# Editing a minibinder against 6-carboxy-5,6,7,8-tetrahydropterin synthase

The binder, a helical protein of 78 residues, covers a histidine-rich patch of strands and loops on bacterial 6-carboxy-5,6,7,8-tetrahydropterin synthase. All structures and binding effects here are computed predictions, not measurements.

Target sequence: MTSEVQKAGRPVALLTRQESFSAAHRLWADSLSDAENRALYGPCANEYGHGHDYVLEVTVKGAIDPATGMVINLTDLRDAMRELVVSHVDHHHLNHDVAICKGLNPTTENLAVLFWDRLGTRFPGLLDEVRLRETPKNWVVYRGERT

Starting binder: VSALYEYLRRKGDNEFLESLVKKLPFEFRMASKSFEELLRKNGGRFDREAAEEVARRTRWLEGADKEFYRRFRRLLLR

In silico complex, binder last:
Amino acid sequence: MTSEVQKAGRPVALLTRQESFSAAHRLWADSLSDAENRALYGPCANEYGHGHDYVLEVTVKGAIDPATGMVINLTDLRDAMRELVVSHVDHHHLNHDVAICKGLNPTTENLAVLFWDRLGTRFPGLLDEVRLRETPKNWVVYRGERT
Amino acid sequence: VSALYEYLRRKGDNEFLESLVKKLPFEFRMASKSFEELLRKNGGRFDREAAEEVARRTRWLEGADKEFYRRFRRLLLR
Repeated sequence: MTSEVQKAGRPVALLTRQESFSAAHRLWADSLSDAENRALYGPCANEYGHGHDYVLEVTVKGAIDPATGMVINLTDLRDAMRELVVSHVDHHHLNHDVAICKGLNPTTENLAVLFWDRLGTRFPGLLDEVRLRETPKNWVVYRGERT
Repeated sequence: VSALYEYLRRKGDNEFLESLVKKLPFEFRMASKSFEELLRKNGGRFDREAAEEVARRTRWLEGADKEFYRRFRRLLLR
């Protein structure tokens, strides 16, 4: 055990909340021919699209507040995820019914960046990771990095 | 049992409804969520306009199974 006198600063923790949603999408790049799109995206290029059960995990990083014992209130994270993301996308077709996706080719990568940008406005400086799982075997991790 | 299932059950093609839920459970779940959202937004009323909106939001099912979508839409709007 380390002495309390020998420790400086506050412990830093990572906090993750998971939410899920179901949505349909179609993947299509306007710059490619029809044949190129079908070869590139396979079933995801089908005219009406197809659906997935997505899992969204959002991680914040921060010092533990000694007064509350929390990094942030998990209820605030839950509410932000629902307000800024899930309520817009759940049970919708991402190409047609979803204003926040307008003009977006809704790949898992592009969705992860969109969700990062939206959630970052509520938690400035705290957002550590967005993980978006499209299938049980496929997910994208985005940590805010740009070239 | 979802509110959409009960709504459709009262329309009379129950053999199809059982087949739909068994064969296309993901698709039915998405349609059920759309139905529930529109029901809430309309104060508990589900009129023809709301039924047409559910049909529109679920039109992507046509790509998965054209005949199932046509029967579903017909039942929804009946």

Binder helix 3 lies against target residues 22–23, 51–53 and 90–91, while helix 4 reaches target Ala24, Tyr48, His50, His92, His93 and Asp97. Each mutant is made from the incumbent, the best design so far, and compared with it. Edited residues always belong to the binder.

## Met30→Ile + Glu37→His

Q: In helix 3, Met30 packs against target Ser22, Ala23 and His91, and Glu37 hydrogen-bonds to that histidine. Does Met30→Ile + Glu37→His raise binding?

A: No, it lowers predicted binding. The mutant has no reliable placement on the target. Branched isoleucine may fit poorly where flexible methionine lies, but either edit could be responsible.

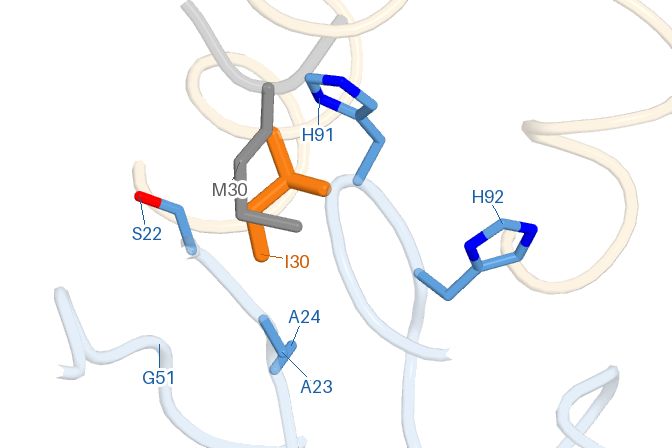
Met30→Ile near target Ser22, Ala23 and His91, with the old side chain gray, the new one orange and target residues blue. Each close-up shows one of several predicted models, with close polar atoms joined by dashes; some don't hold up in repeat predictions, and the text doesn't count them.

## Phe26→Asn

Q: Phe26, in helix 3, rests on target Ser22, Gly51, His52 and Asp53. Is Phe26→Asn an upgrade?

A: No, it is a large predicted downgrade, with no dependable bound structure. A short polar amide probably cannot cover this strand surface as a larger hydrophobic side chain does.

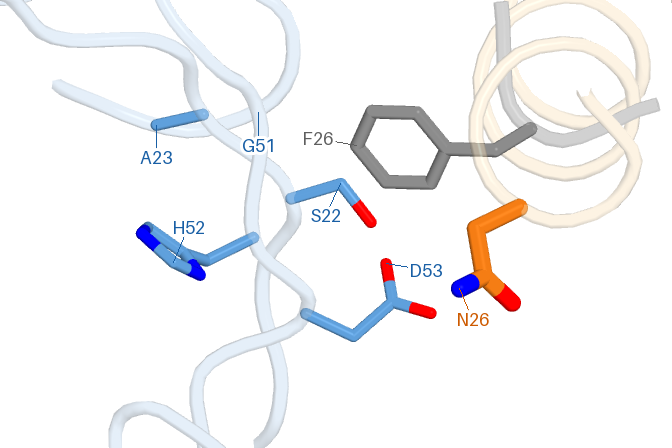
Phe26→Asn beside target Ser22, Gly51, His52 and Asp53.

## Phe26→Tyr + Ser34→Glu

Q: Further along helix 3 from Phe26, Ser34 hydrogen-bonds to the backbone of target His91. How would binding shift with Phe26→Tyr + Ser34→Glu?

A: It is predicted to weaken sharply, and the binder's position becomes uncertain. Both edits add bulk and polarity at close contacts, so either might crowd the interface.

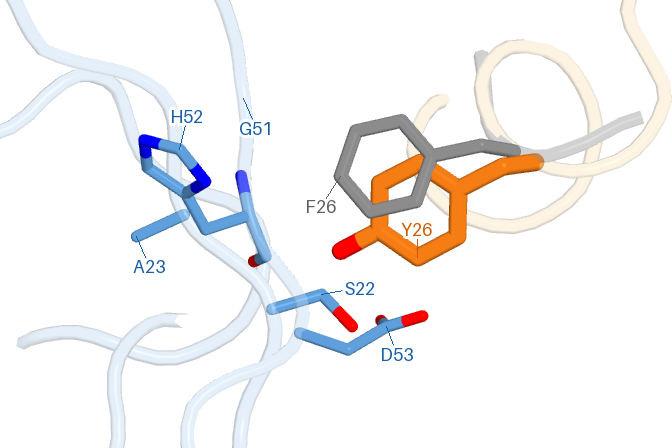
Phe26→Tyr near target Gly51, His52 and Asp53, with the mutant laid onto the earlier design's pose.

## Phe26→Met + Val54→Leu + Glu62→Ala

Q: Phe26 covers the target's strands. In helix 4, Val54 has no lasting target contact and Glu62 grazes target Tyr48. Is the binder improved by Phe26→Met + Val54→Leu + Glu62→Ala?

A: It appears so: predicted binding improves greatly, and this mutant becomes the incumbent. Met26 lies on target Gly51, His52 and Asp53, Ala62 packs against Tyr48, and Leu54 stays off the target. Binder Ser34 gains a hydrogen bond to target His91 as Glu37 loses one. Methionine may mold to the strands while alanine lets the tyrosine sit close, though the credit cannot be divided.

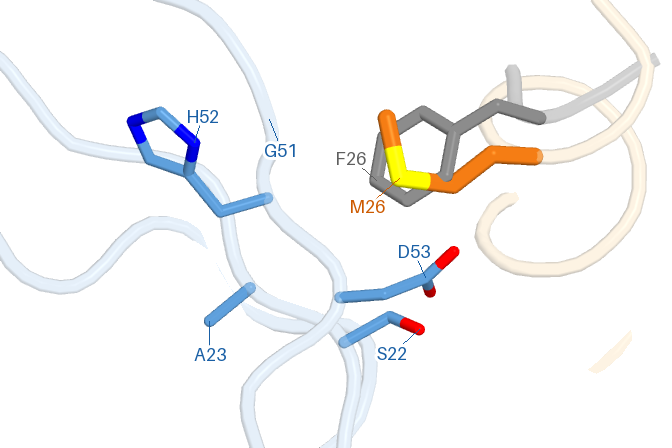
Phe26→Met beside target Ser22, Gly51, His52 and Asp53.

## Val21→Ala

Q: Val21, in helix 2, makes no persistent target contact. Were the binder to carry Val21→Ala, how would it fare?

A: Likely better than the incumbent, which it replaces. Ala21 also stays off the target, so contacts do not explain the gain. Alanine's preference for helices may help.

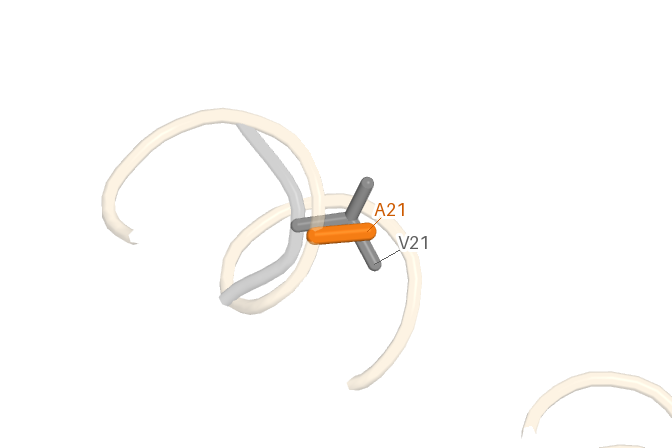
Val21→Ala, with no target residue close enough to draw.

## Asp65→Asn + Phe68→Leu

Q: Neither Asp65, in a loop, nor Phe68, in helix 5, steadily touches the target. Does Asp65→Asn + Phe68→Leu raise binding?

A: No, predicted binding falls steeply. The new residues also stay clear of the target, yet binder Glu37 loses a hydrogen bond it has been making to target His92. A disturbance of the binder's own fold is one possible cause.

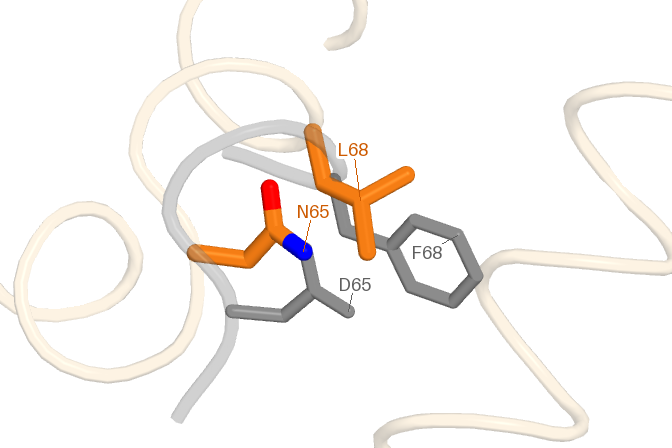
Asp65→Asn + Phe68→Leu, with no target residue close enough to draw.

## Arg59→Met + Lys66→Gln

Q: Arg59 in helix 4 and Lys66 in helix 5 each only brush target Tyr48. Is Arg59→Met + Lys66→Gln an upgrade?

A: Yes, it is a predicted upgrade, and both edits are carried forward. Met59 packs against target His93, while Gln66 still just brushes Tyr48. An uncharged, flexible chain plausibly suits the histidine ring, although neither edit is tested alone.

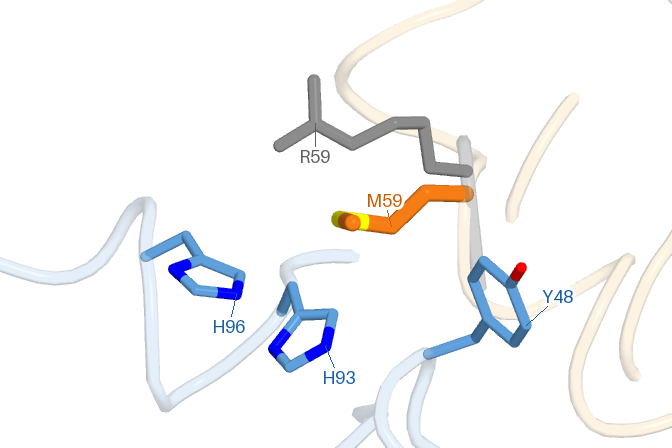
Arg59→Met among target Tyr48, His93 and His96.

## Ala62→Ile

Q: Ala62 sits against target Tyr48. How would binding shift with Ala62→Ile?

A: It would likely weaken a great deal. Ile62 still meets the tyrosine, but the salt bridge from binder Arg56 to target Asp97 disappears. The extra bulk may nudge helix 4 out of place.

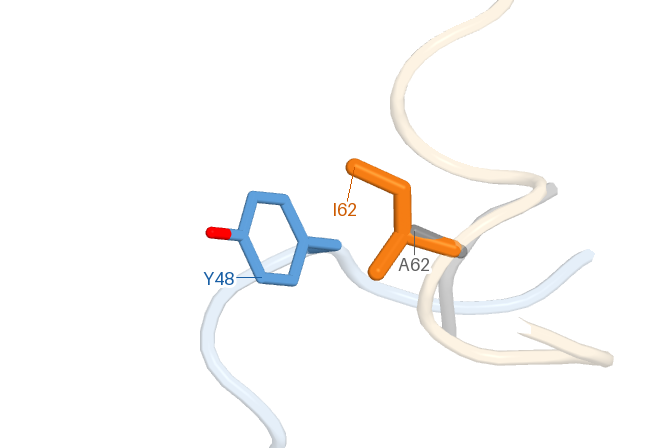
Ala62→Ile beside target Tyr48.

## Arg29→Ile + Met30→Leu

Q: In helix 3, Arg29 hydrogen-bonds to target Ser22 and pairs with Asp53, while Met30 covers target Ser22, Ala23, Ala24 and His91. Is the binder improved by Arg29→Ile + Met30→Leu?

A: It appears not; predicted binding is far worse, and no trustworthy complex emerges. Isoleucine cannot make arginine's polar bonds, and leucine may lack methionine's reach.

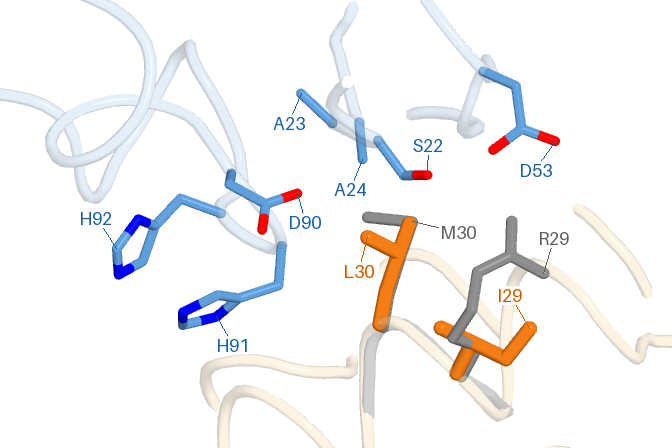
Arg29→Ile + Met30→Leu near target Ser22, Ala23, Asp53 and His91, with the mutant laid onto the earlier design's pose.

## Met26→Gln + Gly63→Ser

Q: Met26 lies on target Gly51, His52 and Asp53, and Gly63, in helix 4, skims target Asn46, Tyr48 and Gly49. How would a binder carrying Met26→Gln + Gly63→Ser fare?

A: Likely far worse than the incumbent, with its placement unresolved. Glutamine is near methionine in size but polar, which may repeat the trouble with asparagine. Serine could also crowd the target loop.

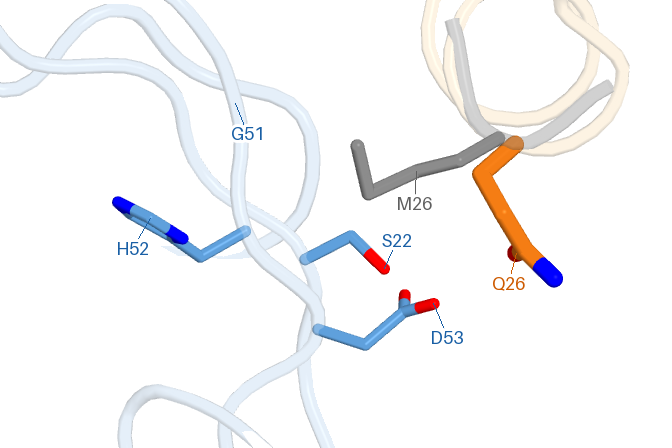
Met26→Gln near target Gly51, His52 and Asp53, with the mutant laid onto the earlier design's pose.

## Arg56→Asn + Arg57→Lys + Met59→Asp

Q: Arg56 forms a salt bridge with target Asp97, Arg57 lightly touches target His92 and Asp97, and Met59 rests on target His93. Does Arg56→Asn + Arg57→Lys + Met59→Asp raise binding?

A: No, it lowers predicted binding greatly. Lys57 takes over the salt bridge from position 56, and the backbone of binder Gly63 gains a hydrogen bond to target Asn46. Asp59, however, only grazes target Tyr48 and His96. Lost packing on His93 and added negative charge near Asp97 may outweigh the new bonds.

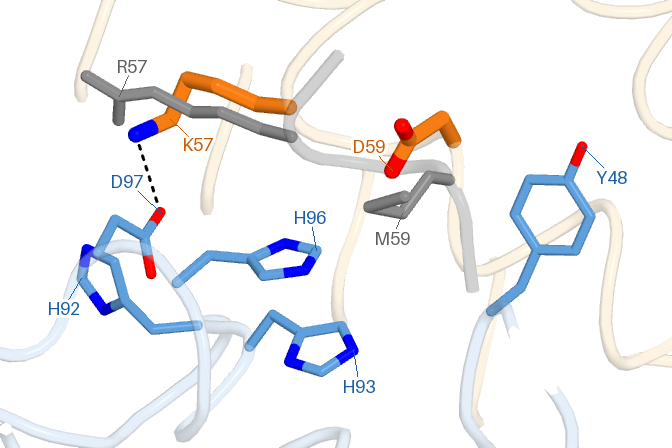
Arg57→Lys and Met59→Asp near target Tyr48, His92, His93, His96 and Asp97.

## Met30→Ile + Met59→Trp

Q: Met30 spans target residues 22–24 and His91, and Met59 meets target His93. Is Met30→Ile + Met59→Trp an upgrade?

A: No, it is a large predicted downgrade, without a convincing bound arrangement. Ile30 again accompanies a loss, though bulky tryptophan could also be at fault.

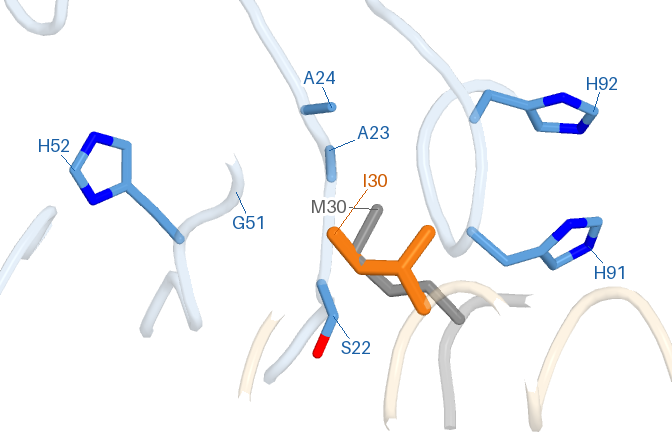
Met30→Ile among target Ser22, Ala23, Ala24 and His91.

## Met30→Leu + Gly63→Val + Gln66→Ser

Q: Met30 packs between the target's strand and His91, while Gly63 and Gln66 both skim target Tyr48. How would binding shift with Met30→Leu + Gly63→Val + Gln66→Ser?

A: It would probably weaken severely, and the binder finds no settled position. Leucine may again be a poor substitute at 30, or valine may need room that glycine does not.

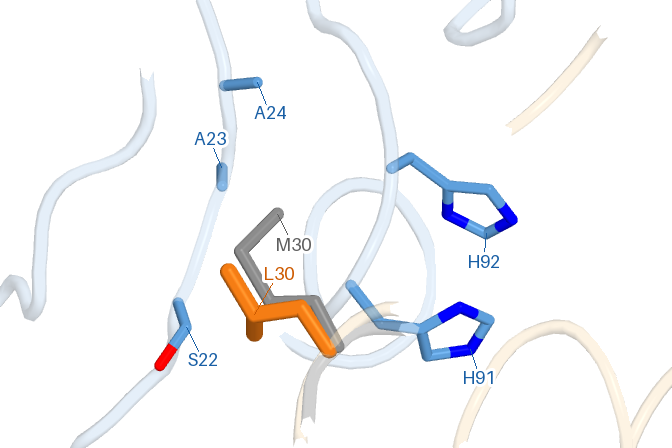
Met30→Leu near target Ser22, Ala23, Ala24 and His91, with the mutant laid onto the earlier design's pose.

## Arg29→His + Glu37→Thr

Q: Arg29 bonds to target Ser22 and Asp53, and Glu37 leans on target His91 and hydrogen-bonds to His92. Is the binder improved by Arg29→His + Glu37→Thr?

A: It appears not; predicted binding worsens greatly and the bound structure is uncertain. Both replacements are shorter and largely uncharged, so they may fail to reach these partners.

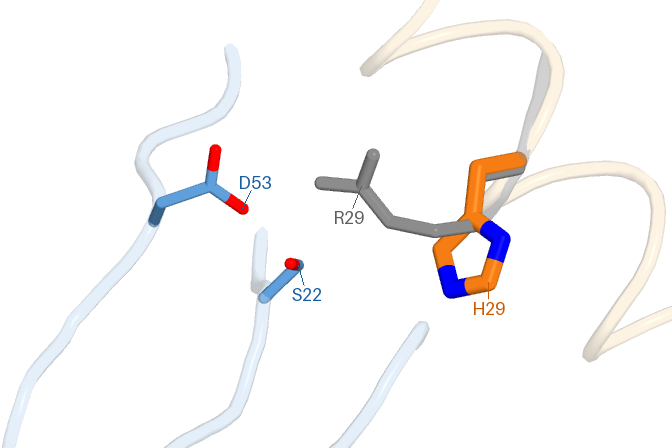
Arg29→His near target Ser22 and Asp53, with the mutant laid onto the earlier design's pose.

## Ser34→Asn + Ala62→Met + Gly63→Asn

Q: Ser34 hydrogen-bonds to target His91, Ala62 packs against target Tyr48, and Gly63 skims the same loop. How would a binder carrying Ser34→Asn + Ala62→Met + Gly63→Asn fare?

A: Likely much worse than the incumbent. Asn34 keeps only the backbone hydrogen bond to His91, Met62 leaves Tyr48, and Asn63 bonds to the backbone of target Tyr48 and Gly49. Binder Trp60 and Leu61 gain loop contacts, but Met26 loses target Asp53, and Met30 and Trp60 lose target Ala24. The binder seems to trade its hold on the strands for the loops.

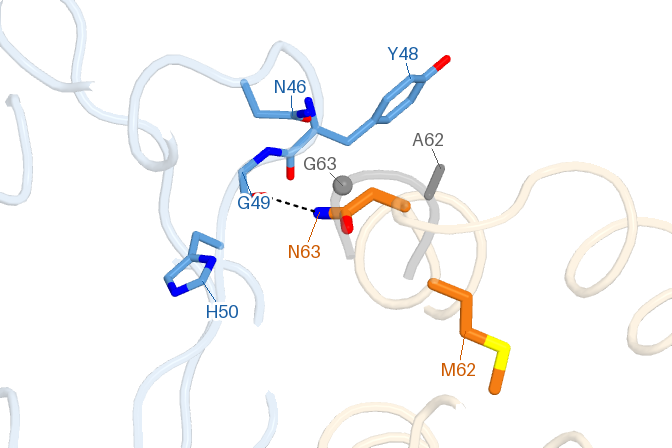
Ala62→Met and Gly63→Asn beside target Asn46, Tyr48, Gly49 and His50.

## Met26→Phe + Ala64→Ser

Q: Met26 covers target residues 51–53, and Ala64, in helix 4, just reaches target Gly49. Does Met26→Phe + Ala64→Ser raise binding?

A: No, predicted binding drops sharply. Phe26 regains contact with target Ser22, but binder Arg29 loses its hydrogen bond there, and Ser64 has no lasting target contact. The ring may compete with arginine for space, though the serine's share is unknown.

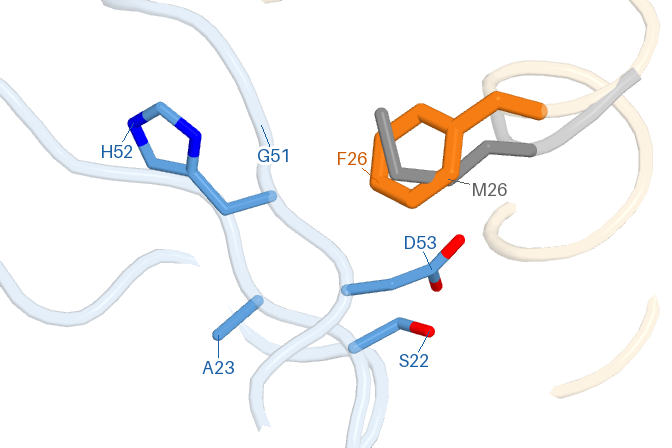
Met26→Phe beside target Ser22, Gly51, His52 and Asp53.

## Met26→Ser + Ser34→His

Q: Met26 rests on target residues 51–53, and Ser34 bonds to target His91. Is Met26→Ser + Ser34→His an upgrade?

A: No, it is a major predicted downgrade, with no reliable docking. Serine probably leaves the strand uncovered, while histidine may be too large beside His91.

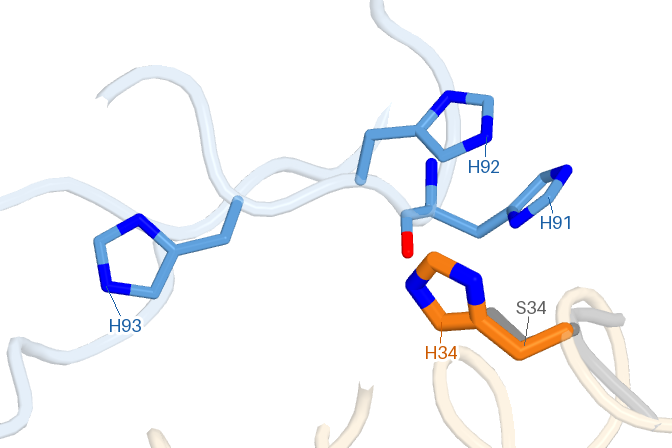
Ser34→His near target His91, His92 and His93, with the mutant laid onto the earlier design's pose.

## Ala62→Gln

Q: Ala62 puts a methyl group against target Tyr48. How would binding shift with Ala62→Gln?

A: It would likely weaken, though less than with isoleucine. Gln62 still packs on the tyrosine, so contacts alone do not explain the loss. Together with the glutamate, isoleucine and methionine results, it suggests that a small side chain fits best.

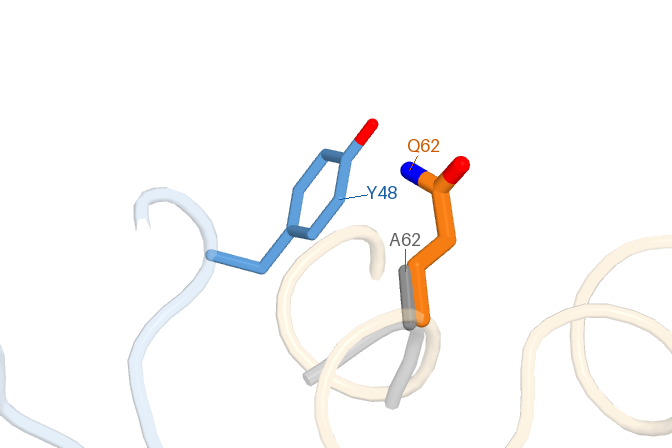
Ala62→Gln beside target Tyr48.

## The final design

The best design carries Val21→Ala + Phe26→Met + Val54→Leu + Arg59→Met + Glu62→Ala + Lys66→Gln. It is predicted to bind far better than the start, with a confidently modelled interface.

Final binder: VSALYEYLRRKGDNEFLESLAKKLPMEFRMASKSFEELLRKNGGRFDREAAEELARRTMWLAGADQEFYRRFRRLLLR

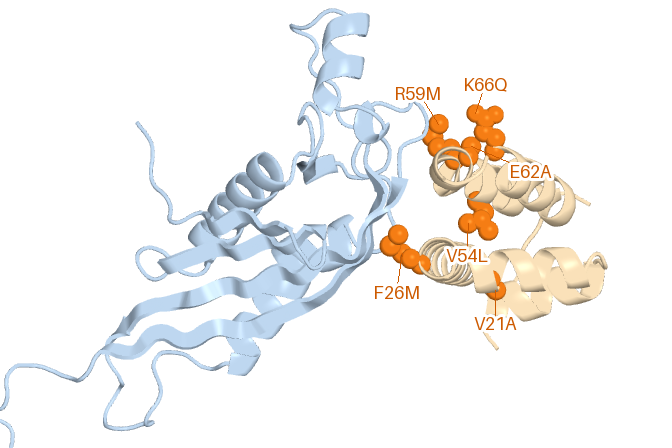
The final complex, with the target pale blue, the binder pale orange and side chains that differ from the start as orange spheres.

## What this target wants

On binder helix 3, the predictions favor flexible, hydrophobic methionines: Met26 over target residues 51–53, and Met30 against target residues 22–24 and His91. Polar residues complete this face. Arg29 engages target Ser22 and Asp53, Lys33 pairs with target Asp90, small Ser34 bonds to target His91, and Glu37 bonds to target His92.

On helix 4, they favor Arg56 opposite target Asp97, Met59 on target His93, Trp60 on target Ala24 and His93, and small Ala62 against target Tyr48. Lys33 and Trp60 are never edited, so their support comes from modelled contacts alone.

The predictions disfavor polar residues at 26 and larger ones at 62, each shown by single edits. Combined edits also argue, less directly, against branched side chains at 30, bulk at 34 or 63, loss of charge at 29 or 37, and changing Asp65 and Phe68 together, even though that pair lies off the interface.